Nanobody edits against a grass agglutinin domain

The target is an agglutinin domain-containing protein from the grass family (Poaceae), and the sequence used here may be only one domain of it. The binder is a 112-residue nanobody (VHH).

Target sequence: DVSEQKQLPTYLAFKGDNGQFLGAKIVEGYNYLEYSQTDIGDPSVLHKIFANKDGVVRIKSNYFDRFWRRSPNWIWADSSDTTHNNLDTLFKVTTGPDFIALQNLGNNNFCKRLTTEGKTSCLNAGIASITVEARMQCYEPVVS

Starting nanobody: EVQLVESGGGLVQAGGSLRLSCVASGIDIGDDQLAWYRQPPGNERDWVATIINDETYYADSVKGRFTVSRDNAKNTLYLQMNSLEPEDTATYYCWDKDEKIWGQGTLVTVSS

Here is the predicted structure of the unmutated complex.
């Protein structure tokens, strides 16, 4: 259960509007994040949160050991760049009553679940408002 | 100088096997995300296989026939290619995604 507070736990799994967990997956050679895992225990669904300031975070796929970044609208877990000025790796957290939404600072769009271009239910920073597909439920998986 | 050098290509009959090597120099491939791509004659480069944190991923067209691996002590990425088909004919390139370096390629020709 992710707190209603302004700070996220260090380790999270994210569940999308389709009821599935966001997992790291190579699709056609690229490091996509796809809402396709049913088991919170799957290693691909573990993400580590690195708090910045002003409610902004970087998020690392623990499975790939790479940070989320925007490219140009898909969110890929392929970055090792933590320079403070790389806006494509920075996300502003918005907290709702039973969800969060993530806004990428590179294009100021919210991340949503998107199926297009042969990609199914992948994370995409392409929407200006918090639609149903942009709502994420947070869970604390067991970290051993 | 930083470079990746592929070797092991050649002419092979359909159904045969080849093992490609990609030796890195000037960098340590360590935990880098490494991949093989191939460019069939007259076509664009296609993704073949990726290895990251000891997990491997394959294009559908090569699953079950190709195996990617690495040997960090030899600073080398490998591609074992079995049950080769004429459609596998291409120049094969290794790619280090973290360093953003391509190799020069090694030609594989599969005859029917």
């Amino acid at each position: 259960d992710v707190s209603e507070q302004k700070q996220l736990p260090t380790y999270l799994a994210f569940k999308g509007d389709n009821g599935q967990f966001l997992g790291a997956k190579i699709v056609e050679g690229y490091n996509y994040l796809e809402y396709s895992q049913t088991d919170i225990g799957d290693p691909s669904v573990l993400h580590k949160i690195f708090a910045n300031k002003d409610g902004v975070v970087r998020i690392k796929s623990n499975y790939f050991d790479r940070f989320w970044r925007r490219s140009p609208n898909w969110i890929w877990a392929d970055s090792s760049d933590t320079t403070h000025n790389n806006l494509d790796t920075l996300f502003k957290v918005t907290t709702g009553p039973d969800f969060i939404a993530l806004q990428n600072l590179g294009n100021n769009n919210f991340c949503k679940r998107l199926t297009t271009e042969g990609k199914t239910s992948c994370l995409n920073a392409g929407i200006a408002s918090i639609t149903v597909e942009a709502r994420m439920q947070c869970y604390e998986p067991v970290v051993s | 100088e930083v470079q990746l050098v592929e070797s092991g290509g050649g002419l092979v009959q359909a159904g045969g096997s080849l093992r490609l090597s990609c030796v890195a120099s000037g960098i340590d491939i360590g935990d880098d995300q490494l991949a093989w791509y191939r460019q069939p004659p007259g076509n664009e480069r296609d993704w073949v296989a990726t290895i990251i944190n000891d997990e491997t991923y394959y294009a559908d067209s090569v699953k079950g026939r190709f195996t990617v691996s690495r040997d960090n002590a030899k600073n080398t990425l490998y591609l074992q290619m079995n049950s080769l088909e004429p459609e596998d004919t291409a120049t094969y390139y290794c790619w280090d995604k973290d360093e953003k370096i391509w190799g020069q390629g090694t030609l594989v020709t599969v005859s029917s």

The site is made of the target's strand residues I26, N31, D65, R66, R69 and D78, plus its loop residues E28, G29, N62, Y63, F64 and S80. Numbering runs sequentially along each chain, with no antibody scheme applied. All structures and outcomes here are computed: each verdict comes from how a predicted interface rates, and none from a lab measurement. Each variant is made from, and compared with, the best design so far, which I call the parent sequence. Edits are always on the binder.

1. D98K. In CDR3, the binder's D98 forms a salt bridge with target R66. The edit is predicted to weaken binding sharply, and the parent sequence stays. The model cannot place this variant on the target with confidence, so there are no new contacts to read. The likely problem is that reversing the charge both removes the salt bridge and brings a positive lysine up to a positive arginine.

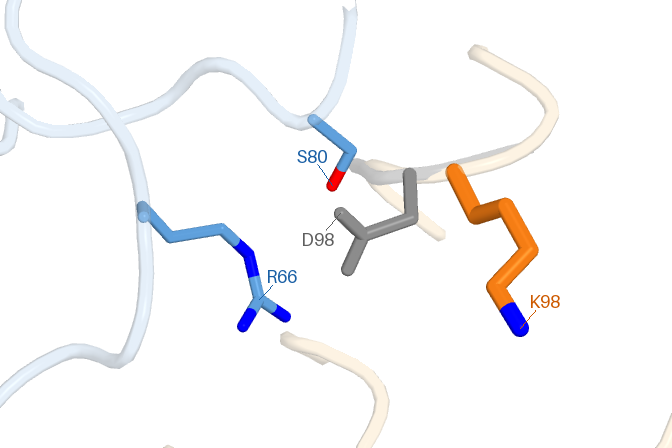
D98K laid onto the parent's pose near target R66 and S80, with the old side chain gray, the new one orange and target residues blue. In every panel, a dashed line is a polar contact in that particular model; the text follows the consensus of the predictions, so the two can differ.

2. E55K. The binder's E55, in CDR2, rests against the ring of target Y63. This edit is predicted to strengthen binding, and the variant becomes the parent sequence. K55 lies against the same tyrosine, so the contacts alone don't explain the gain. One plausible reading is that a negative carboxylate is a poor neighbour for an electron-rich ring, and lysine removes it while still offering a flexible chain to lay along that ring.

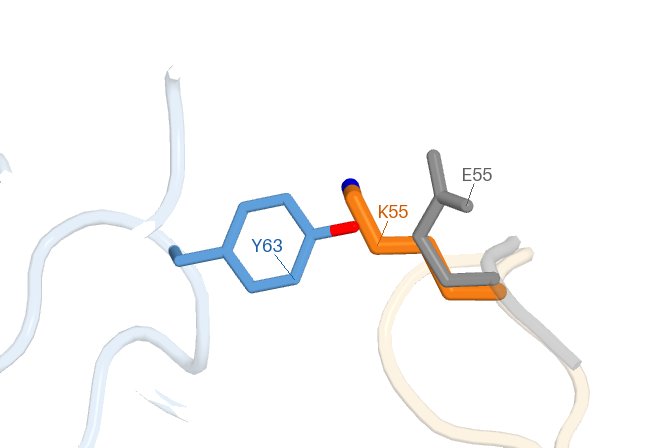
E55K beside target Y63.

3. D31W/D98N. In CDR1, the binder's D31 makes a backbone hydrogen bond to target R66 and sits near the like-charged target D65, while D98 pairs with R66. Predicted binding is much weaker, so neither edit is kept. W31 retains the backbone bond, but N98 only grazes target S80. Elsewhere, binder N53 trades its hydrogen bond to the target F64 backbone for one to D65, and binder Y57 gains contact with target Y63. I suspect the lost salt bridge, though the bulky tryptophan could share the blame.

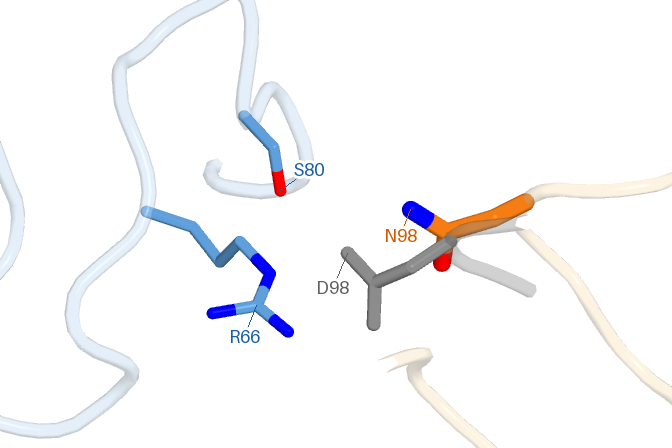
The D98N edit with target R66 and S80.

4. I52V. The CDR2 residue I52 leans on target F64 and R66. Predicted binding is essentially unchanged, and the parent sequence keeps its isoleucine. V52 still reaches F64 but no longer R66, and binder N53 now sits against F64 instead of hydrogen bonding to its backbone. Valine is isoleucine minus one carbon, so it appears to preserve the nonpolar contact that matters here.

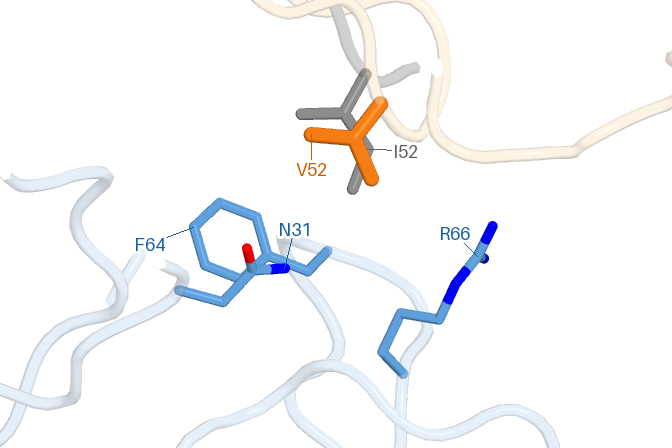
I52V among target N31, F64 and R66.

5. D31Q/D98T. Both aspartates engage target R66, D31 through its backbone and D98 through a salt bridge, and D31 also lies close to target D65. The pair is predicted to weaken binding and is dropped. Q31 keeps the backbone bond, T98 makes only faint contact with R66, and binder Y57 picks up target Y63. Any relief from taking a negative charge away from D65 seems too small to pay for the salt bridge, although the two edits can't be separated here.

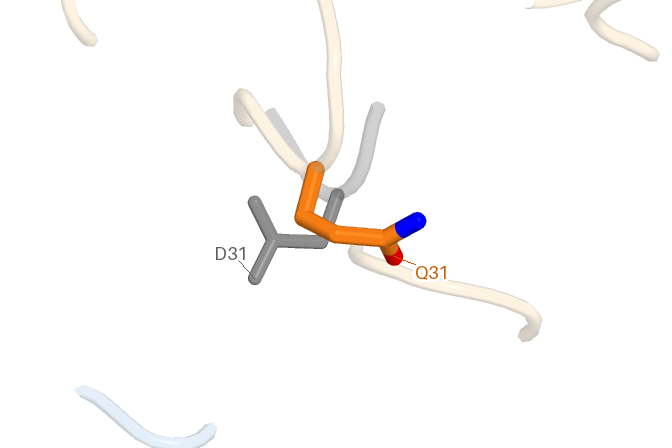
The D31Q edit, with no target residue near enough to be drawn.

6. K55Q. The binder's K55 lies along target Y63. Glutamine makes no real difference to predicted binding, so K55 stays. Q55 keeps the contact and adds a hydrogen bond to Y63, and binder Y57 forms one to that tyrosine as well. Since a neutral side chain does about as well as lysine, the gain in variant 2 probably owes more to losing glutamate than to gaining a positive charge.

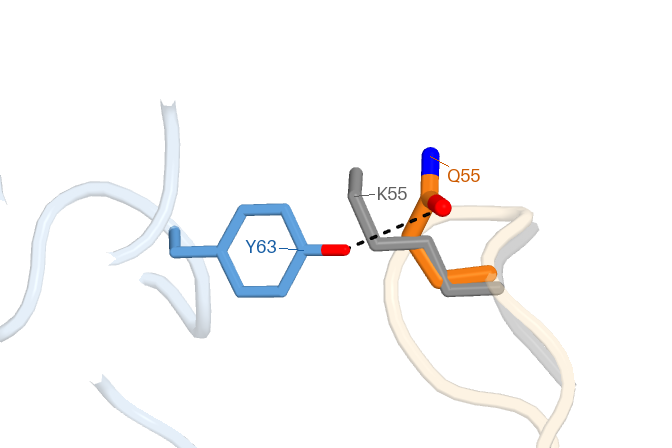
K55Q next to target Y63.

7. I52D. The binder's I52 presents a nonpolar surface to target F64 and R66. The model predicts a large loss of binding, and the edit is discarded. D52 does form a salt bridge with R66, but it gives up F64, and the interface rearranges. Binder D31, Q33 and N53 lose their hydrogen bonds to target R66, N31 and F64, respectively. In exchange, binder Q33 and Y37 bond to the backbones of target D78 and E28, and Y57 meets target Y63. A new salt bridge is apparently poor compensation for putting a charge where a hydrophobic side chain covered an aromatic ring.

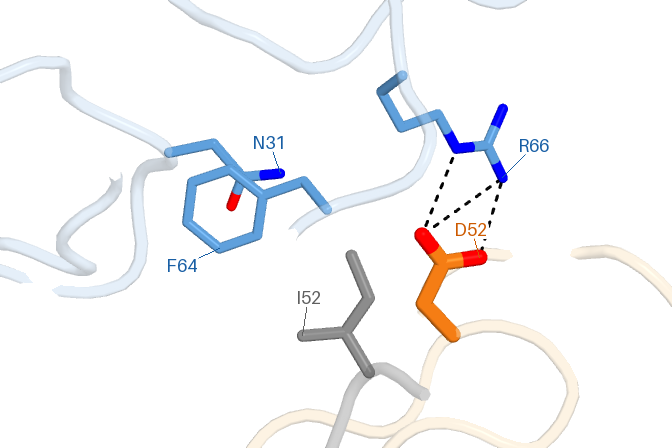
I52D with target N31, F64 and R66.

8. N53L. In CDR2, the binder's N53 hydrogen bonds to the backbone of target Y63 and F64. With leucine, predicted binding holds about level, and the parent sequence is retained. L53 cannot make those side-chain hydrogen bonds and settles against F64 instead. The hydrophobic contact may roughly offset what is lost, which would mean this position can engage the target loop in either way.

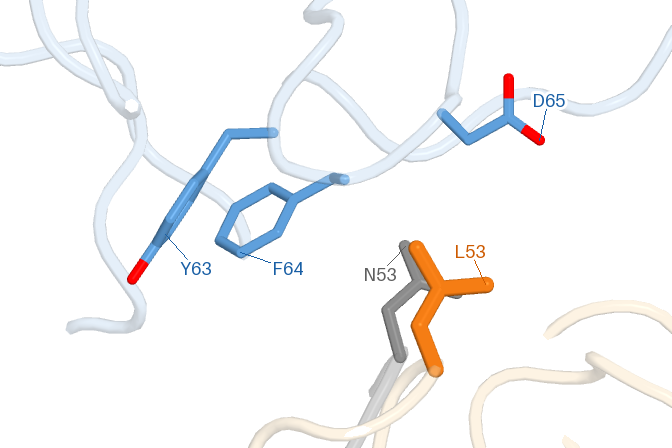
N53L near target Y63, F64 and D65.

9. Y57F. In the current parent sequence, the CDR2 residue Y57 touches target I26 and F64. Removing its hydroxyl is predicted to strengthen binding, and F57 is carried forward alongside K55. The phenylalanine contacts I26, Y63 and F64 together, while binder N53 loses its bond to the F64 backbone. These target residues form a largely hydrophobic patch, and a plain ring can probably nestle into it without the cost of burying a polar group.

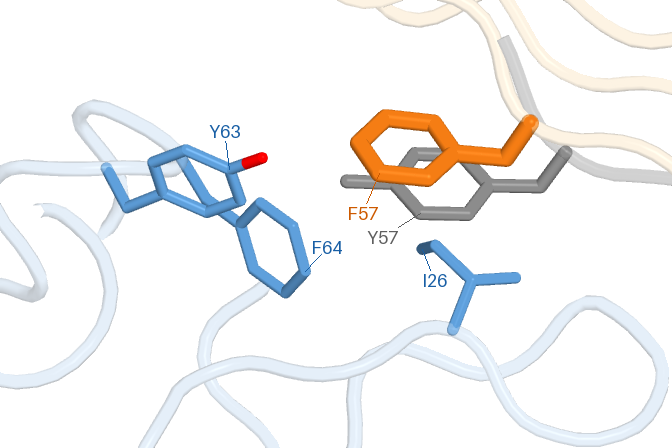
Y57F against target I26, Y63 and F64.

10. K55W. The binder's K55 again starts out against target Y63. Tryptophan is predicted to weaken binding severely, so lysine remains. No reliable binding arrangement emerges for this variant. Stacking another ring on a tyrosine can work in general, but glutamate, lysine and glutamine all sit against Y63 here and all are slim and flexible, so a large rigid indole may simply not fit.

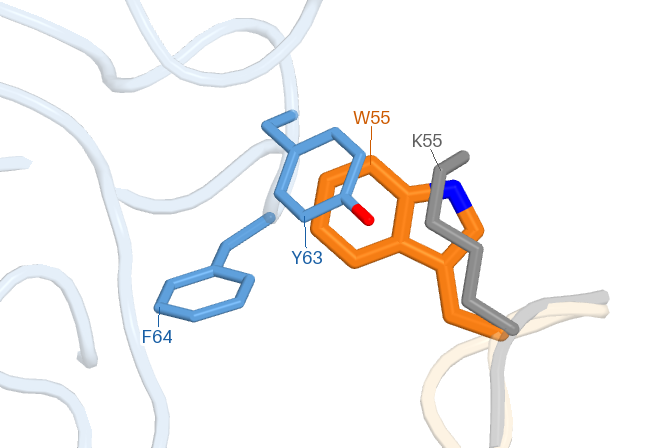
K55W laid onto the parent's pose, with target Y63 and F64.

11. I52P. With F57 in place, the binder's I52 contacts target F64. Predicted binding falls steeply, and proline is not adopted. The model is unsure how this variant sits on the target, so the explanation has to come from general chemistry. Proline is nonpolar, but it restricts the backbone and lacks an amide hydrogen, which could distort the part of CDR2 that presents positions 53, 55 and 57.

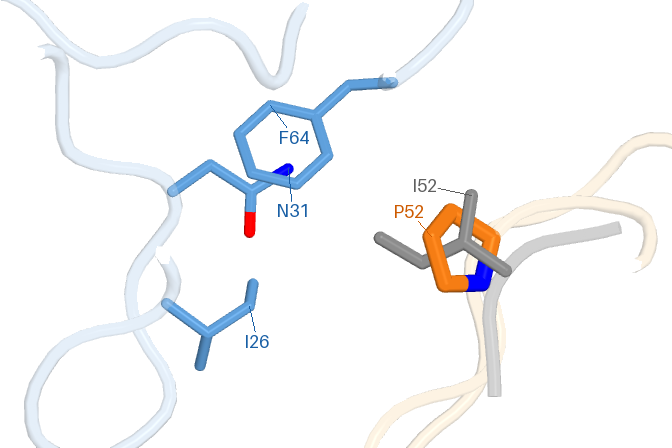
I52P with target I26, N31 and F64.

12. D98E. The binder's D98 is the salt-bridge partner of target R66. Lengthening it leaves predicted binding about where it was, and the parent sequence keeps aspartate. E98 makes the same salt bridge. Set beside the variants carrying lysine, asparagine or threonine here, this suggests that the negative charge matters more than the exact reach of the side chain.

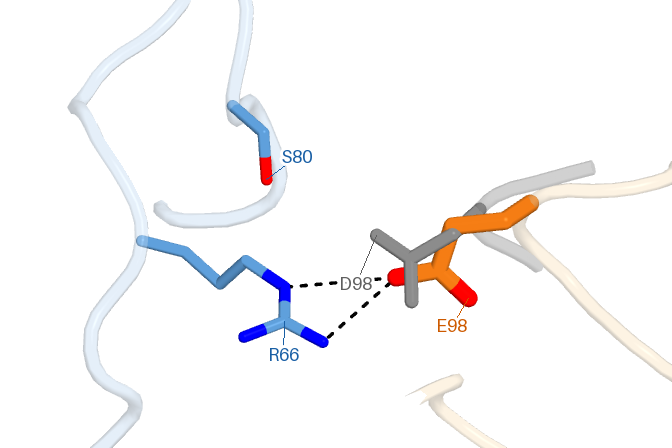
D98E with target R66 and S80.

13. D32R/I52N. The CDR1 residue D32 just brushes target R66, and I52 rests on target F64. Together the edits are predicted to weaken binding greatly, and both are left behind. R32 has similarly marginal contact with R66, while N52 hydrogen bonds to R66 and to the F64 backbone. As with I52D, polar contacts at 52 seem a poor substitute for a hydrophobic one. An added positive charge near R66 could also hurt, so neither edit can be singled out.

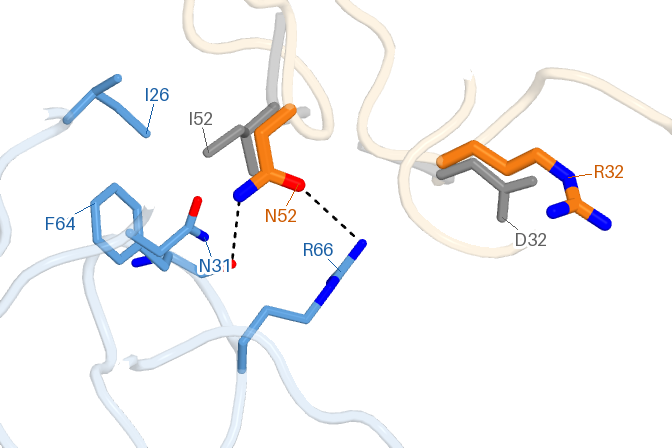
I52N and D32R with target I26, N31, F64 and R66.

14. Q33Y/K55W. In CDR1, the binder's Q33 hydrogen bonds to target N31, and K55 lies on target Y63. The prediction is for far weaker binding, which leaves the parent sequence as it is. The complex cannot be modelled with confidence. K55W has that effect by itself in variant 10, so this result says little about whether position 33 can take a tyrosine.

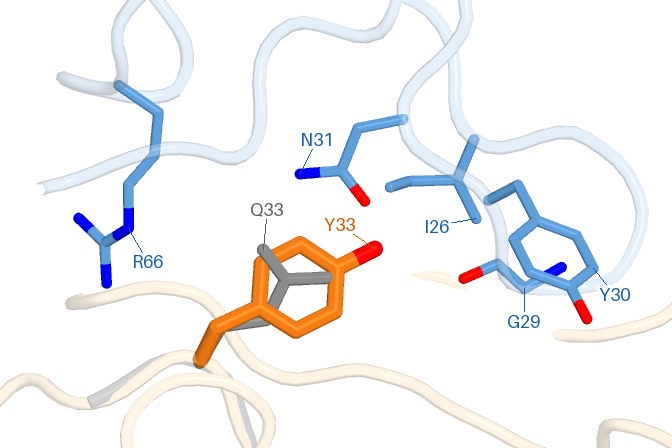
The Q33Y edit laid onto the parent's pose, with target I26, G29, Y30, N31 and R66.

15. I52V/K100R. The binder's I52 touches target F64, whereas K100 in CDR3 has no consistent contact with the target. This combination is predicted to strengthen binding, and both edits enter the parent sequence. V52 stays on F64, and R100 has no lasting contact either. Binder N53 gains a hydrogen bond to the target N62 backbone and a contact with F64, while binder D31 comes close to the like-charged target D65. The smaller valine may let CDR2 settle more snugly. However, I52V alone gives no predicted gain in the earlier Y57 background and K100R is never tested alone, so the credit belongs to the pair.

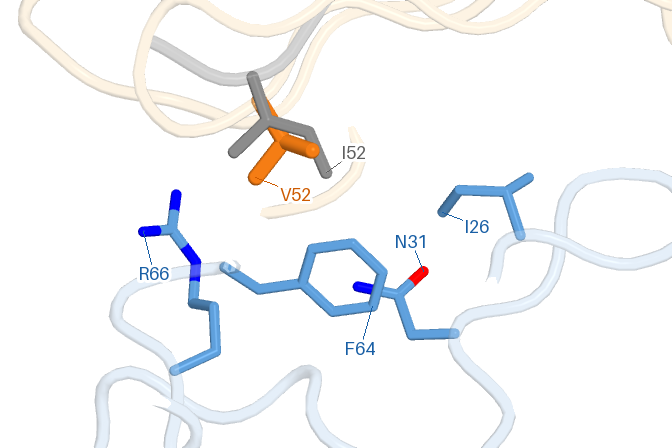
The I52V edit with target I26, N31, F64 and R66.

16. E99D. The CDR3 residue E99 makes no persistent contact with the target. Predicted binding hardly moves, and glutamate is kept. D99 also stays out of the interface, which is probably why shortening the side chain while keeping its charge matters so little.

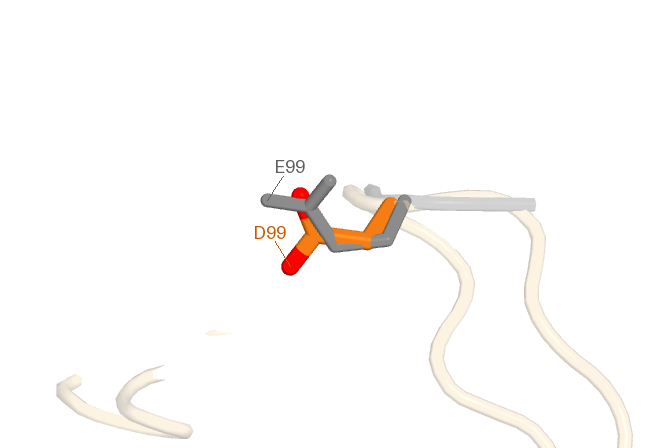
E99D, with no target residue close enough to appear.

The best design overall is variant 15, which carries I52V/E55K/Y57F/K100R relative to the start. It is predicted to bind far more strongly than the starting nanobody, and its interface is modelled with confidence.

Final sequence: EVQLVESGGGLVQAGGSLRLSCVASGIDIGDDQLAWYRQPPGNERDWVATIVNDKTFYADSVKGRFTVSRDNAKNTLYLQMNSLEPEDTATYYCWDKDERIWGQGTLVTVSS

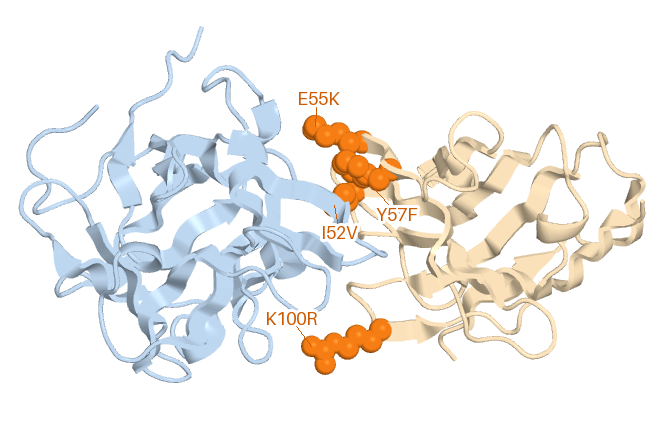
The whole final complex, with the target pale blue, the binder pale orange and the side chains that differ from the start as orange spheres.

So what does this target want? The predictions favor covering its I26/Y63/F64 patch with a well-fitted CDR2. That means a branched hydrophobic residue, valine or isoleucine, at binder position 52, phenylalanine over tyrosine at 57, and a flexible, non-acidic residue such as lysine or glutamine at 55. Position 53 accepts asparagine or leucine, at least in the background tested. They also favor aspartate or glutamate at 98 to pair with target R66.

Other binder contacts in the final model are W47 against target I26, E28 and G29, the K97 salt bridge to target D78 (despite the nearby R69), the Q33 hydrogen bond to target N31 and the D31 backbone bond to target R66. None of these positions is edited on its own, so their preferences remain open. The predictions argue against losing or reversing the charge at 98, against tryptophan at 55, and against aspartate, proline and probably asparagine at 52, even where the new side chain offers a salt bridge or hydrogen bond.